Client: A tryptophan, with a tyrosine right beside it, marks the site on this target, a cold shock domain-containing protein from the Terrabacteria group. My binder is an antibody Fv.

The target sequence: MAAAIDDGKITKIKGSDRQTGTVLWYSSARGFGFITSQSGPDVFVHRRAIVDGSILQEGQIVDYVEVAGQKGPQADEVRVRTP

The starting heavy chain (HC) and light chain (LC): VH: QVQLQQSGPELVRPGASVKMSCKASGYILTLYYMHWVKQRPGQALEWIGMIYALNGKITLNQKFRGKATLNVDKSSNTAYMQLSSLTSEDSAVYYCARWSPQSAYWGQGTTLTVSS VL: DIQMTQSPASLSASVGETVTITCRASENIDDNLTWYQQKQGKSPQLLVYNAANLAEGVPSRFSGSGSGTQFSLKINSLQPEDFGGYFCQHHFGGQATFGGGTKLEVK

The predicted pose of the binder on its target:
């Protein structure tokens, strides 16, 4: 079934490299916030992308995979980084 | 332990500029915001802005655009703020601060007196 | 810009009394409100983060409540060390603004 393997959506996420950033702000009530990236625009984070069960807080250091979204960069596989 | 040590008091004339420092110890500045706050005697705290130490990205309160310039020297783990075109309204205590989850670290403050 | 209105500006109370200080935000800030205590001549000390969470080491007689635009700090059974200044702060949307402060003085 070559078409299922080659459906053109195999690599929607180019980078599998994890990025490190700092939570700019997060609203637990609304379930989203933003992460300051090291070199680009702020990165949107939705609660669904937080995989370690954390509730993000301003100033927390996180790592994540950056993915392209229609309205700008988004974070996926977000984890709070323990020093 | 985390500490923010600020530079000593400044006495300057109107129209001058001043540069004050905030040296961090107990952590590396890189992935943290450094905030700056003004407090005139007997008055409320006033947020000046913040700088992300890794890339130098600055967010300023509109009131301080053209007044405050923020910088970081990563090699010395020190944040700086410069205030320009000083007037008597700039006489205040200035704090640096790092706001972390569940805690807040503040410097001891730098007193600036602008006097003719 | 989001403005913070804190009341009262000053408050006199006796040891053992219960007091409440309020902050109102000009826009919805969810739970992104912080309370500080500031003694004269000293740096601010964190009391409450995210509207209702006590910072480490803060006595349980302090409590924060509220969300959206209306917030309160309550101090039950005042102790001598509780007299001083109190400020609220929002830090929503990558900005910060402080309330005007409350001076809590012994009656």
């Amino acid at each position: 079934m070559a078409a299922a393997i080659d459906d053109g959506k195999i690599t929607k996420i180019k980078g599998s490299d994890r990025q490190t950033g700092t939570v700019l702000w997060y609203s637990s009530a609304r379930g989203f916030g933003f992460i300051t990236s090291q070199s680009g625009p702020d990165v949107f984070v939705h609660r669904r992308a937080i995989v370690d069960g954390s509730i993000l807080q301003e100033g927390q250091i996180v790592d994540y995979v950056e993915v392209a979204g229609q309205k700008g960069p988004q974070a996926d596989e977000v984890r709070v980084r323990t020093p | 332990q985390v500490q923010l040590q600020q530079s000593g008091p400044e006495l300057v004339r109107p129209g001058a500029s001043v540069k004050m420092s905030c040296k961090a110890s107990g952590y590396i500045l890189t992935l943290y915001y450094m905030h700056w706050v003004k407090q005139r005697p007997g008055q409320a705290l006033e947020w000046i802005g913040m700088i992300y130490a890794l890339n130098g990205k600055i967010t300023l309160n509109q009131k301080f655009r053209g007044k405050a310039t923020l910088n970081v020297d990563k090699s010395s783990n020190t944040a700086y703020m410069q205030l320009s075109s000083l007037t008597s309204e700039d006489s205040a205590v200035y704090y640096c601060a790092r706001w972390s989850p569940q805690s807040a670290y503040w410097g001891q403050g730098t007193t600036l007196t602008v006097s003719s | 810009d989001i403005q913070m209105t804190q009341s009262p500006a000053s408050l006199s109370a006796s040891v053992g009394e219960t007091v409440t200080i309020t902050c109102r935000a000009s826009e919805n800030i969810d739970d992104n409100l912080t309370w500080y205590q500031q003694k004269q001549g000293k740096s601010p000390q964190l009391l409450v983060y995210n509207a209702a969470n006590l910072a480490e080491g803060v006595p349980s007689r302090f409590s924060g409540s509220g969300s959206g635009t209306q917030f309160s700090l309550k101090i039950n059974s005042l102790q001598p060390e509780d007299f001083g200044g109190y400020f609220c702060q929002h830090h929503f949307g990558g900005q910060a603004t402080f309330g005007g402060g409350t001076k809590l003085e012994v009656k």

Consultant: All the structures and binding effects we discuss come from a prediction model, and none from a laboratory measurement. Numbering runs sequentially along each chain rather than by an antibody scheme. Binder residues carry HC or LC, and unprefixed residues are the target's. Each mutant is built on and compared with the working design, the best so far.

Client: HC Tyr32 rests against Ile61, and LC Gly94 grazes Leu24 and Trp25. Are HC Y32N and LC G94Q together expected to strengthen binding?

Consultant: No, they are predicted to weaken it greatly, and the model cannot place the antibody reliably. Asparagine may cover Ile61 poorly, but either replacement could be responsible.

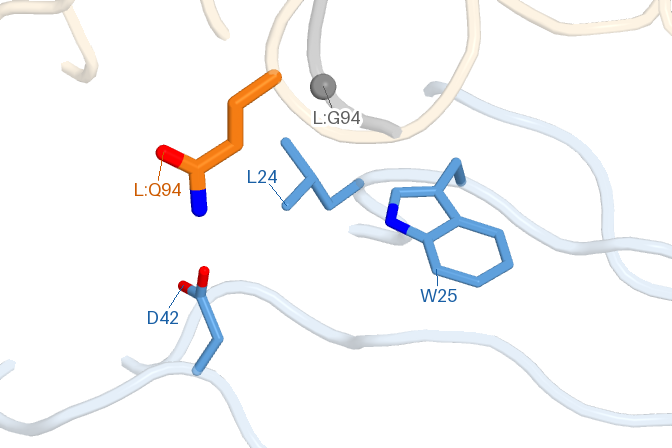
LC G94Q near Leu24, Trp25 and Asp42, overlaid on the earlier pose, with the old side chain gray, the new one orange and target residues blue. Dashes in these pictures mark polar contacts in a single prediction; some don't hold up in repeat predictions, and the text doesn't count them.

Client: HC Pro101, in CDR-H3, lies against Gln57, Gly59 and Gln60. Could HC P101F boost predicted affinity?

Consultant: No, it is expected to reduce binding sharply, leaving no dependable pose. The loop runs close to the target here, so a phenyl ring may not fit.

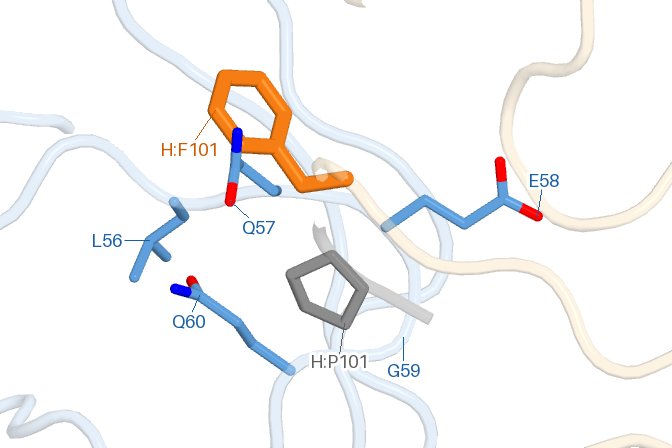
HC P101F beside Leu56 through Gln60, overlaid on the earlier pose.

Client: LC Asn28 has no lasting contact, while LC Asp30 hydrogen-bonds to Ser27. Would a mutant with LC N28W and LC D30N be predicted to bind more weakly or more strongly?

Consultant: Much more weakly, the model predicts, and its placement is uncertain. Losing the carboxylate near Arg30 may matter, though the added tryptophan confounds that reading.

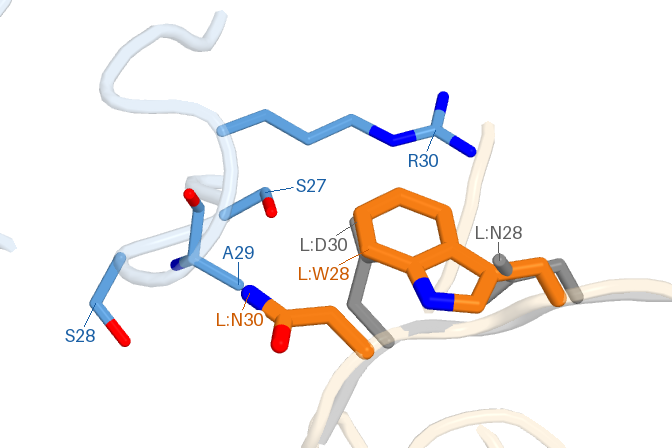
LC D30N and LC N28W with Ser27 through Arg30, overlaid on the earlier pose.

Client: What happens with HC P101L, at the proline touching Gln57, Gly59 and Gln60?

Consultant: Predicted binding deteriorates badly, with no convincing complex. Leucine fares like phenylalanine, which suggests little room for bulk.

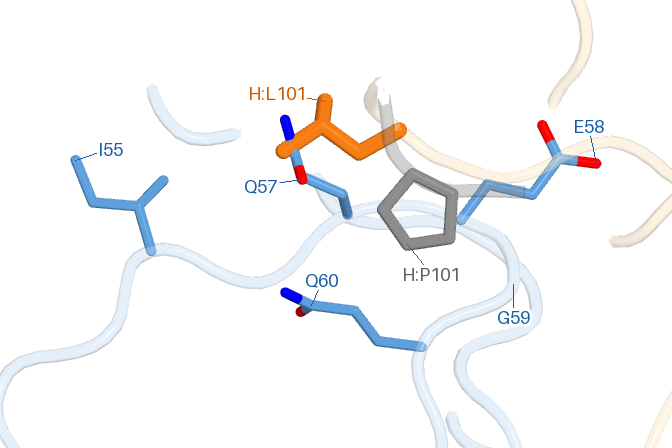
HC P101L near Gln57 through Gln60, overlaid on the earlier pose.

Client: HC Ala53 and HC Trp99 make no steady contact, while LC His91 touches and hydrogen-bonds to Glu58. Are HC A53P, HC W99F and LC H91S expected to strengthen binding?

Consultant: No, they are predicted to weaken it severely, and the pose is unresolved. Serine may be too short to reach Glu58, but no replacement is isolated.

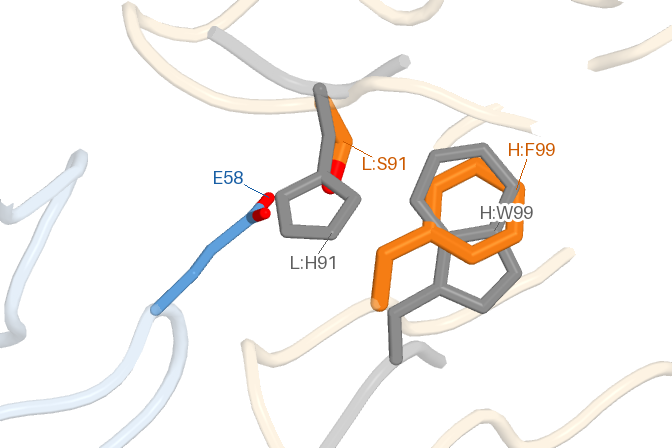
LC H91S and HC W99F with Glu58, overlaid on the earlier pose.

Client: LC Tyr49, in the framework, has no regular target contact. Could LC Y49D boost computed affinity?

Consultant: No, it is predicted to reduce binding drastically, and no trustworthy pose emerges. The contacts don't explain this, though the ring might support neighboring loops.

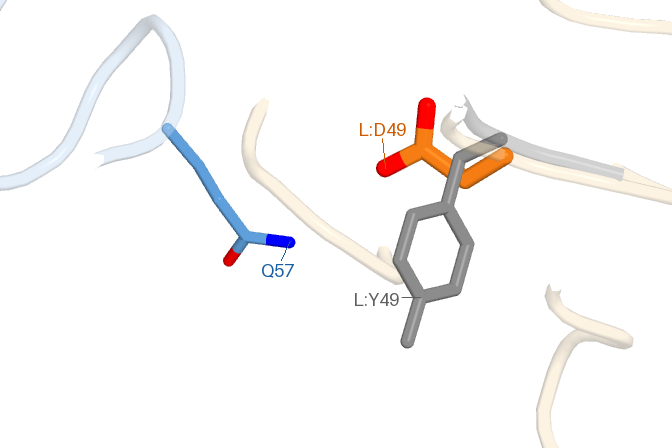
LC Y49D near Gln57, overlaid on the earlier pose.

Client: Would HC Y32D, at the ring against Ile61, plus LC N28S, at a residue without steady contact, make predicted binding weaker or stronger?

Consultant: Far weaker as modelled, with no settled arrangement. Both mutants lacking this tyrosine hint that Ile61 prefers a ring to a small polar group, but each has a second replacement.

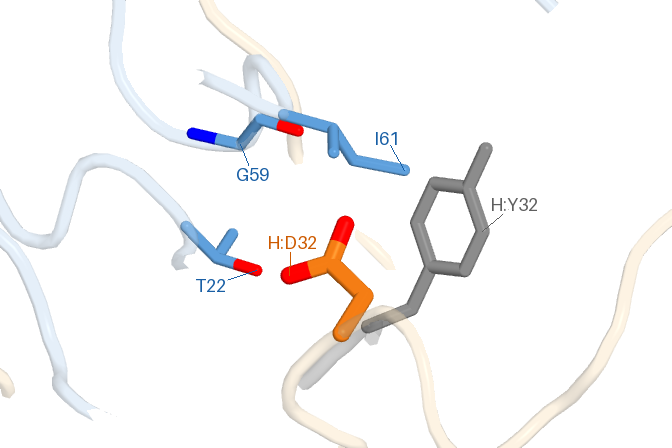
HC Y32D with Thr22, Gly59 and Ile61, overlaid on the earlier pose.

Client: HC Leu54 leans on Gln38, and LC Gly94 skims Leu24 and Trp25. What happens with HC L54I and LC G94S?

Consultant: Binding is expected to deteriorate markedly, and the pose is unreliable. Both replacements are modest, and the contacts offer no explanation.

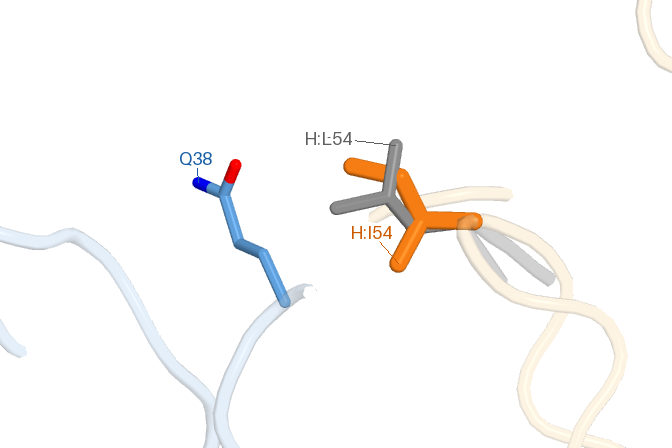
HC L54I beside Gln38, overlaid on the earlier pose.

Client: Is HC L54I, again at the Gln38 contact, expected to strengthen binding alongside HC P101G, at the proline against Gln57, Gly59 and Gln60?

Consultant: Yes, that is the prediction, and this becomes the working design. HC Ile54 keeps the Gln38 contact, HC Gly101 forms a backbone-to-backbone hydrogen bond with Glu58, and LC Phe92 gains contact with Arg30. Glycine offers flexibility and an amide hydrogen that proline lacks, which may help, although the credit belongs to the pair. Since isoleucine is tolerated here, LC G94S looks the likelier problem in the previous mutant.

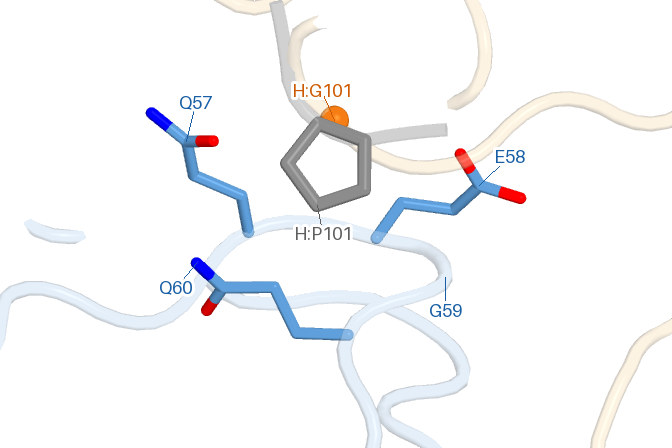
HC P101G beside Gln57 through Gln60.

Client: HC Tyr33 covers Thr22, Leu24 and Thr36, hydrogen-bonding to the last. HC Ser100 touches Gly59 and bonds to its backbone. Could HC Y33M with HC S100M boost predicted affinity?

Consultant: No, the pair is expected to reduce binding steeply, leaving the pose in doubt. Methionine supplies neither hydroxyl, so both hydrogen bonds are presumably lost.

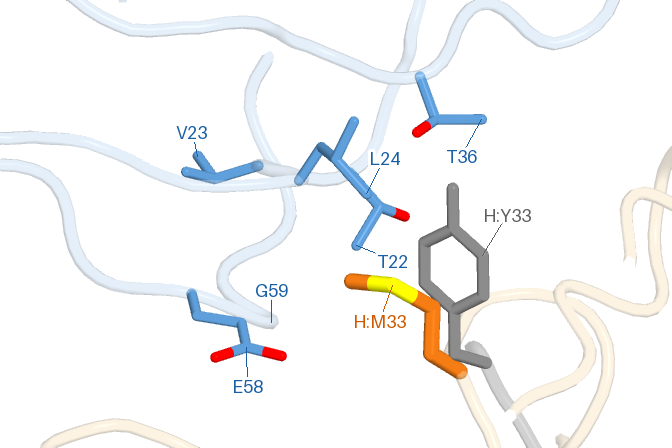
HC Y33M with Thr22, Leu24 and Thr36.

Client: LC Ala96, in CDR-L3, has no consistent contact. Would the LC A96K mutant be expected to bind more weakly or more strongly?

Consultant: More strongly, the model predicts, so it joins the working design. LC Lys96 forms a salt bridge with Glu58, and LC Tyr49 now meets Gln57. The long, positive side chain apparently reaches a carboxylate that alanine cannot.

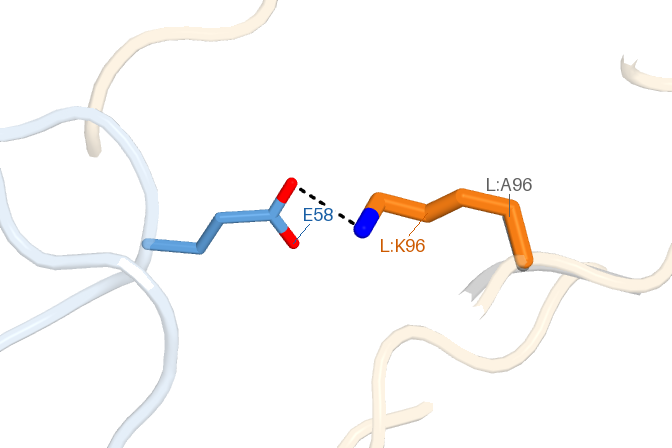
LC A96K with Glu58.

Client: HC Ser100 bonds to the Gly59 backbone, and LC Gly94 only brushes Leu24 and Trp25. What happens with HC S100I and LC G94W?

Consultant: Predicted binding deteriorates. LC Trp94 nestles against Leu24, Trp25 and Phe34 and hydrogen-bonds to Asp42. However, HC Ile100 touches Gly59 without the hydrogen bond, and LC Tyr49 loses Gln57. The lost bond may outweigh the added surface, or LC position 94 may need glycine.

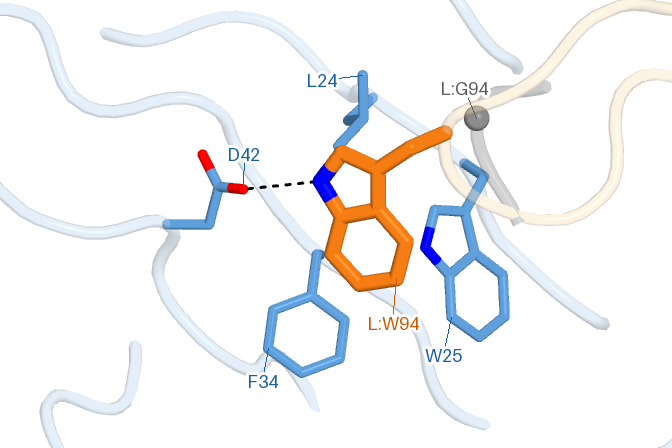
LC G94W with Leu24, Trp25, Phe34 and Asp42.

Client: HC Ala53 makes no steady contact, LC Asn32 bonds to the Tyr26 backbone, and LC Gly93 grazes Trp25. Are HC A53P, LC N32D and LC G93R expected to strengthen binding?

Consultant: Yes, they are predicted to, and all three enter the working design. LC Arg93 lies against Trp25, despite the like charge of nearby Arg30. LC Asp32 only skims Tyr26, and HC Pro53 still has no steady contact. HC Ser100 settles against Gly59, while packing is lost between LC Asp30 and Arg30, LC Tyr49 and Gln57, and LC His91 and Glu58. Arginine pairs well with aromatic rings, a plausible but unisolated source of the gain.

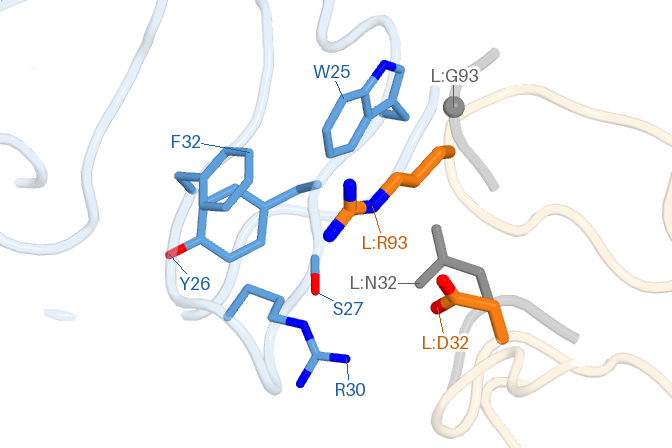
LC G93R and LC N32D with Trp25, Tyr26 and Arg30.

Client: LC Asp30 now just brushes Ser27 and Ala29. Could LC D30Q boost modelled affinity?

Consultant: No, it is predicted to reduce binding greatly, even though LC Gln30 hydrogen-bonds to Ser27 and touches Ala29. Those contacts don't explain the drop. As with the earlier asparagine, losing negative charge near Arg30 may be costly.

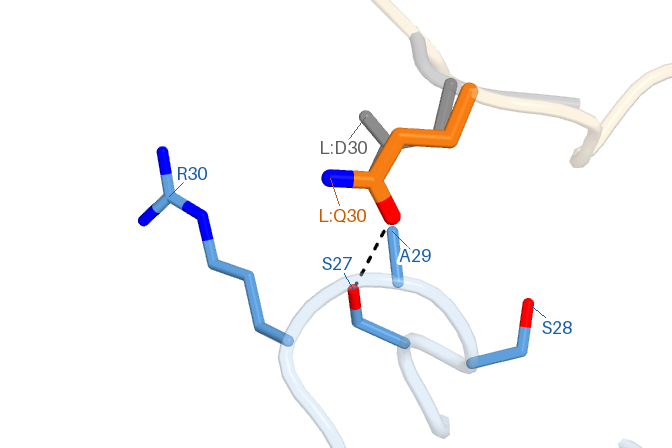
LC D30Q with Ser27 through Arg30.

Client: HC Asn55 bonds to the Gln38 backbone, and LC Asp32 skims Tyr26. Would HC N55I with LC D32F make predicted binding weaker or stronger?

Consultant: Much weaker, as computed. HC Ile55 rests on Gln38 without the hydrogen bond, and LC Phe32 meets Tyr26 and Ser27. Nonpolar contact may be a poor trade for the polar groups removed.

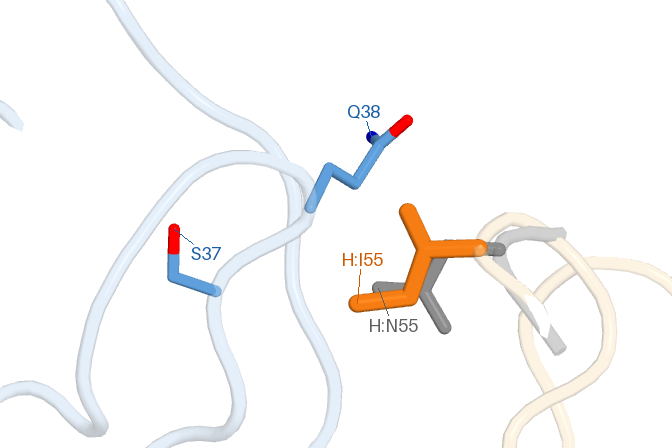
HC N55I beside Ser37 and Gln38.

Client: HC Tyr33 spans Thr22, Leu24 and Thr36, and HC Gly101 pairs with the Glu58 backbone. What happens with HC Y33D and HC G101E?

Consultant: Binding is expected to deteriorate severely, and the model finds no credible placement. Aspartate gives up the ring's broad contact, while glutamate may crowd the loop and repel Glu58.

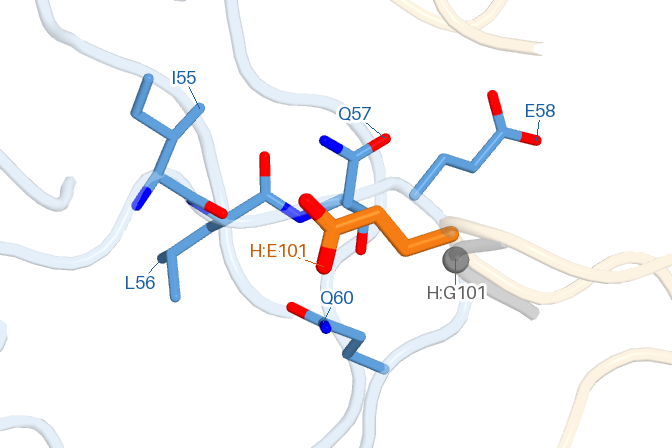
HC G101E near Gln57, Glu58 and Gln60, overlaid on the earlier pose.

Client: LC Asn28 has no lasting contact, and LC Asp32 lightly touches Tyr26. Are LC N28T and LC D32Y expected to strengthen binding?

Consultant: No, they are predicted to weaken it a great deal. LC Thr28 gains no contact, but LC Tyr32 bonds to the Tyr26 and Leu56 backbones and touches Tyr26 and Gln57. LC Asp30 also bonds to the Ser28 and Ala29 backbones, and LC Phe92 meets Ser27. These gains leave the decline unexplained, though both mutants with a ring at LC position 32 fare poorly.

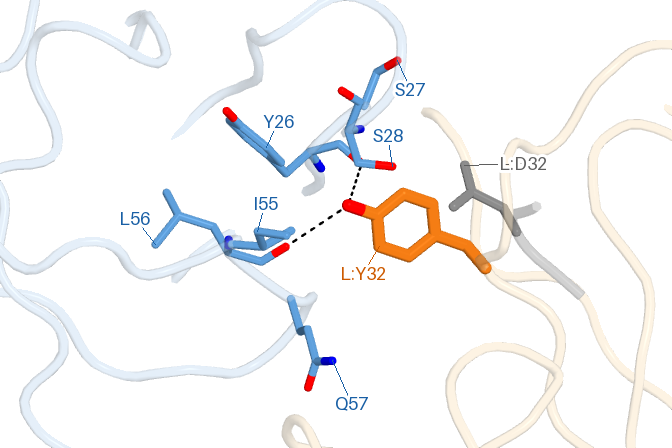
LC D32Y with Tyr26, Leu56 and Gln57.

Client: HC Tyr52 lies over Thr22 and Thr36, bonding to Thr22's side chain and backbone. LC Asp30 brushes Ser27 and Ala29, and LC Asp31 brushes Ser28. Could HC Y52S, LC D30M and LC D31S boost predicted affinity?

Consultant: No, they are expected to reduce binding sharply, with no reliable pose. Serine presumably cannot match the tyrosine's reach, and the lost negative charges may contribute.

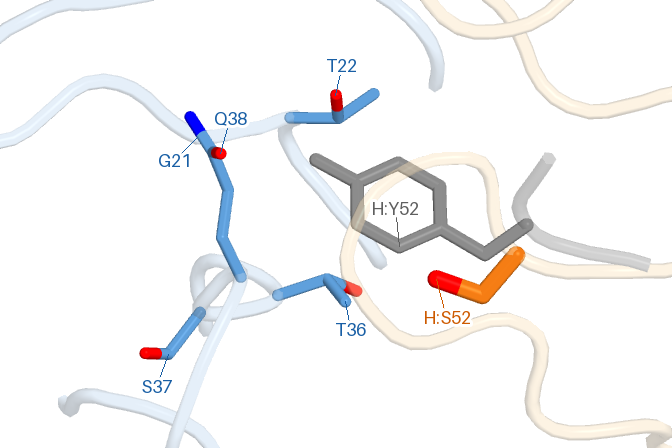
HC Y52S with Thr22, Thr36 and Gln38, overlaid on the earlier pose.

Client: Which design comes out best?

Consultant: The one carrying HC A53P, L54I and P101G with LC N32D, G93R and A96K. It is predicted to bind far better than the start, with a confidently modelled interface.

Its sequences: VH: QVQLQQSGPELVRPGASVKMSCKASGYILTLYYMHWVKQRPGQALEWIGMIYPINGKITLNQKFRGKATLNVDKSSNTAYMQLSSLTSEDSAVYYCARWSGQSAYWGQGTTLTVSS VL: DIQMTQSPASLSASVGETVTITCRASENIDDDLTWYQQKQGKSPQLLVYNAANLAEGVPSRFSGSGSGTQFSLKINSLQPEDFGGYFCQHHFRGQKTFGGGTKLEVK

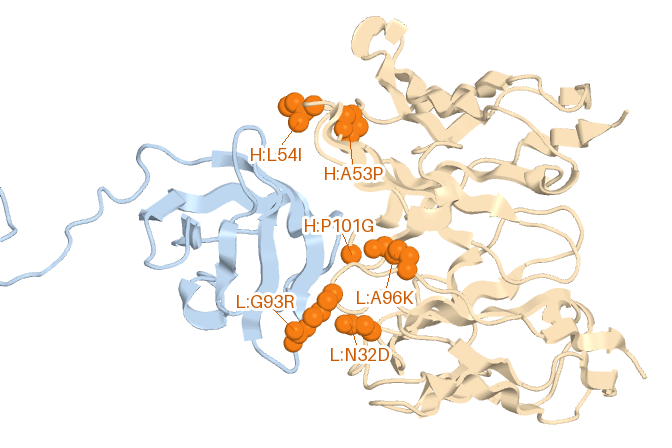
The whole final complex, with the target pale blue, the binder pale orange and side chains that differ from the start as orange spheres.

Client: What does this target want from a binder?

Consultant: The predictions favor tyrosines at HC positions 32, 33 and 52, with HC Leu31, covering the strand surface of Thr20, Thr22, Leu24, Thr36 and Ile61. HC Ile54 and HC Asn55 give Gln38 a nonpolar contact and a backbone hydrogen bond, and HC Lys57 pairs with Asp42.

Around Glu58 and Gly59, they favor small residues that bond to the target backbone, HC Ser100 and HC Gly101, plus the positive charge of LC Lys96. LC Arg93 appears to suit Trp25, though it arrives with other replacements.

They argue against bulk at HC position 101 and against replacing LC Asp30 or LC Tyr49 with the residues tried. On less direct evidence, avoid shrinking the HC tyrosines, putting rings at LC position 32 or replacing LC Gly94. Extra contacts alone do not ensure better predicted binding.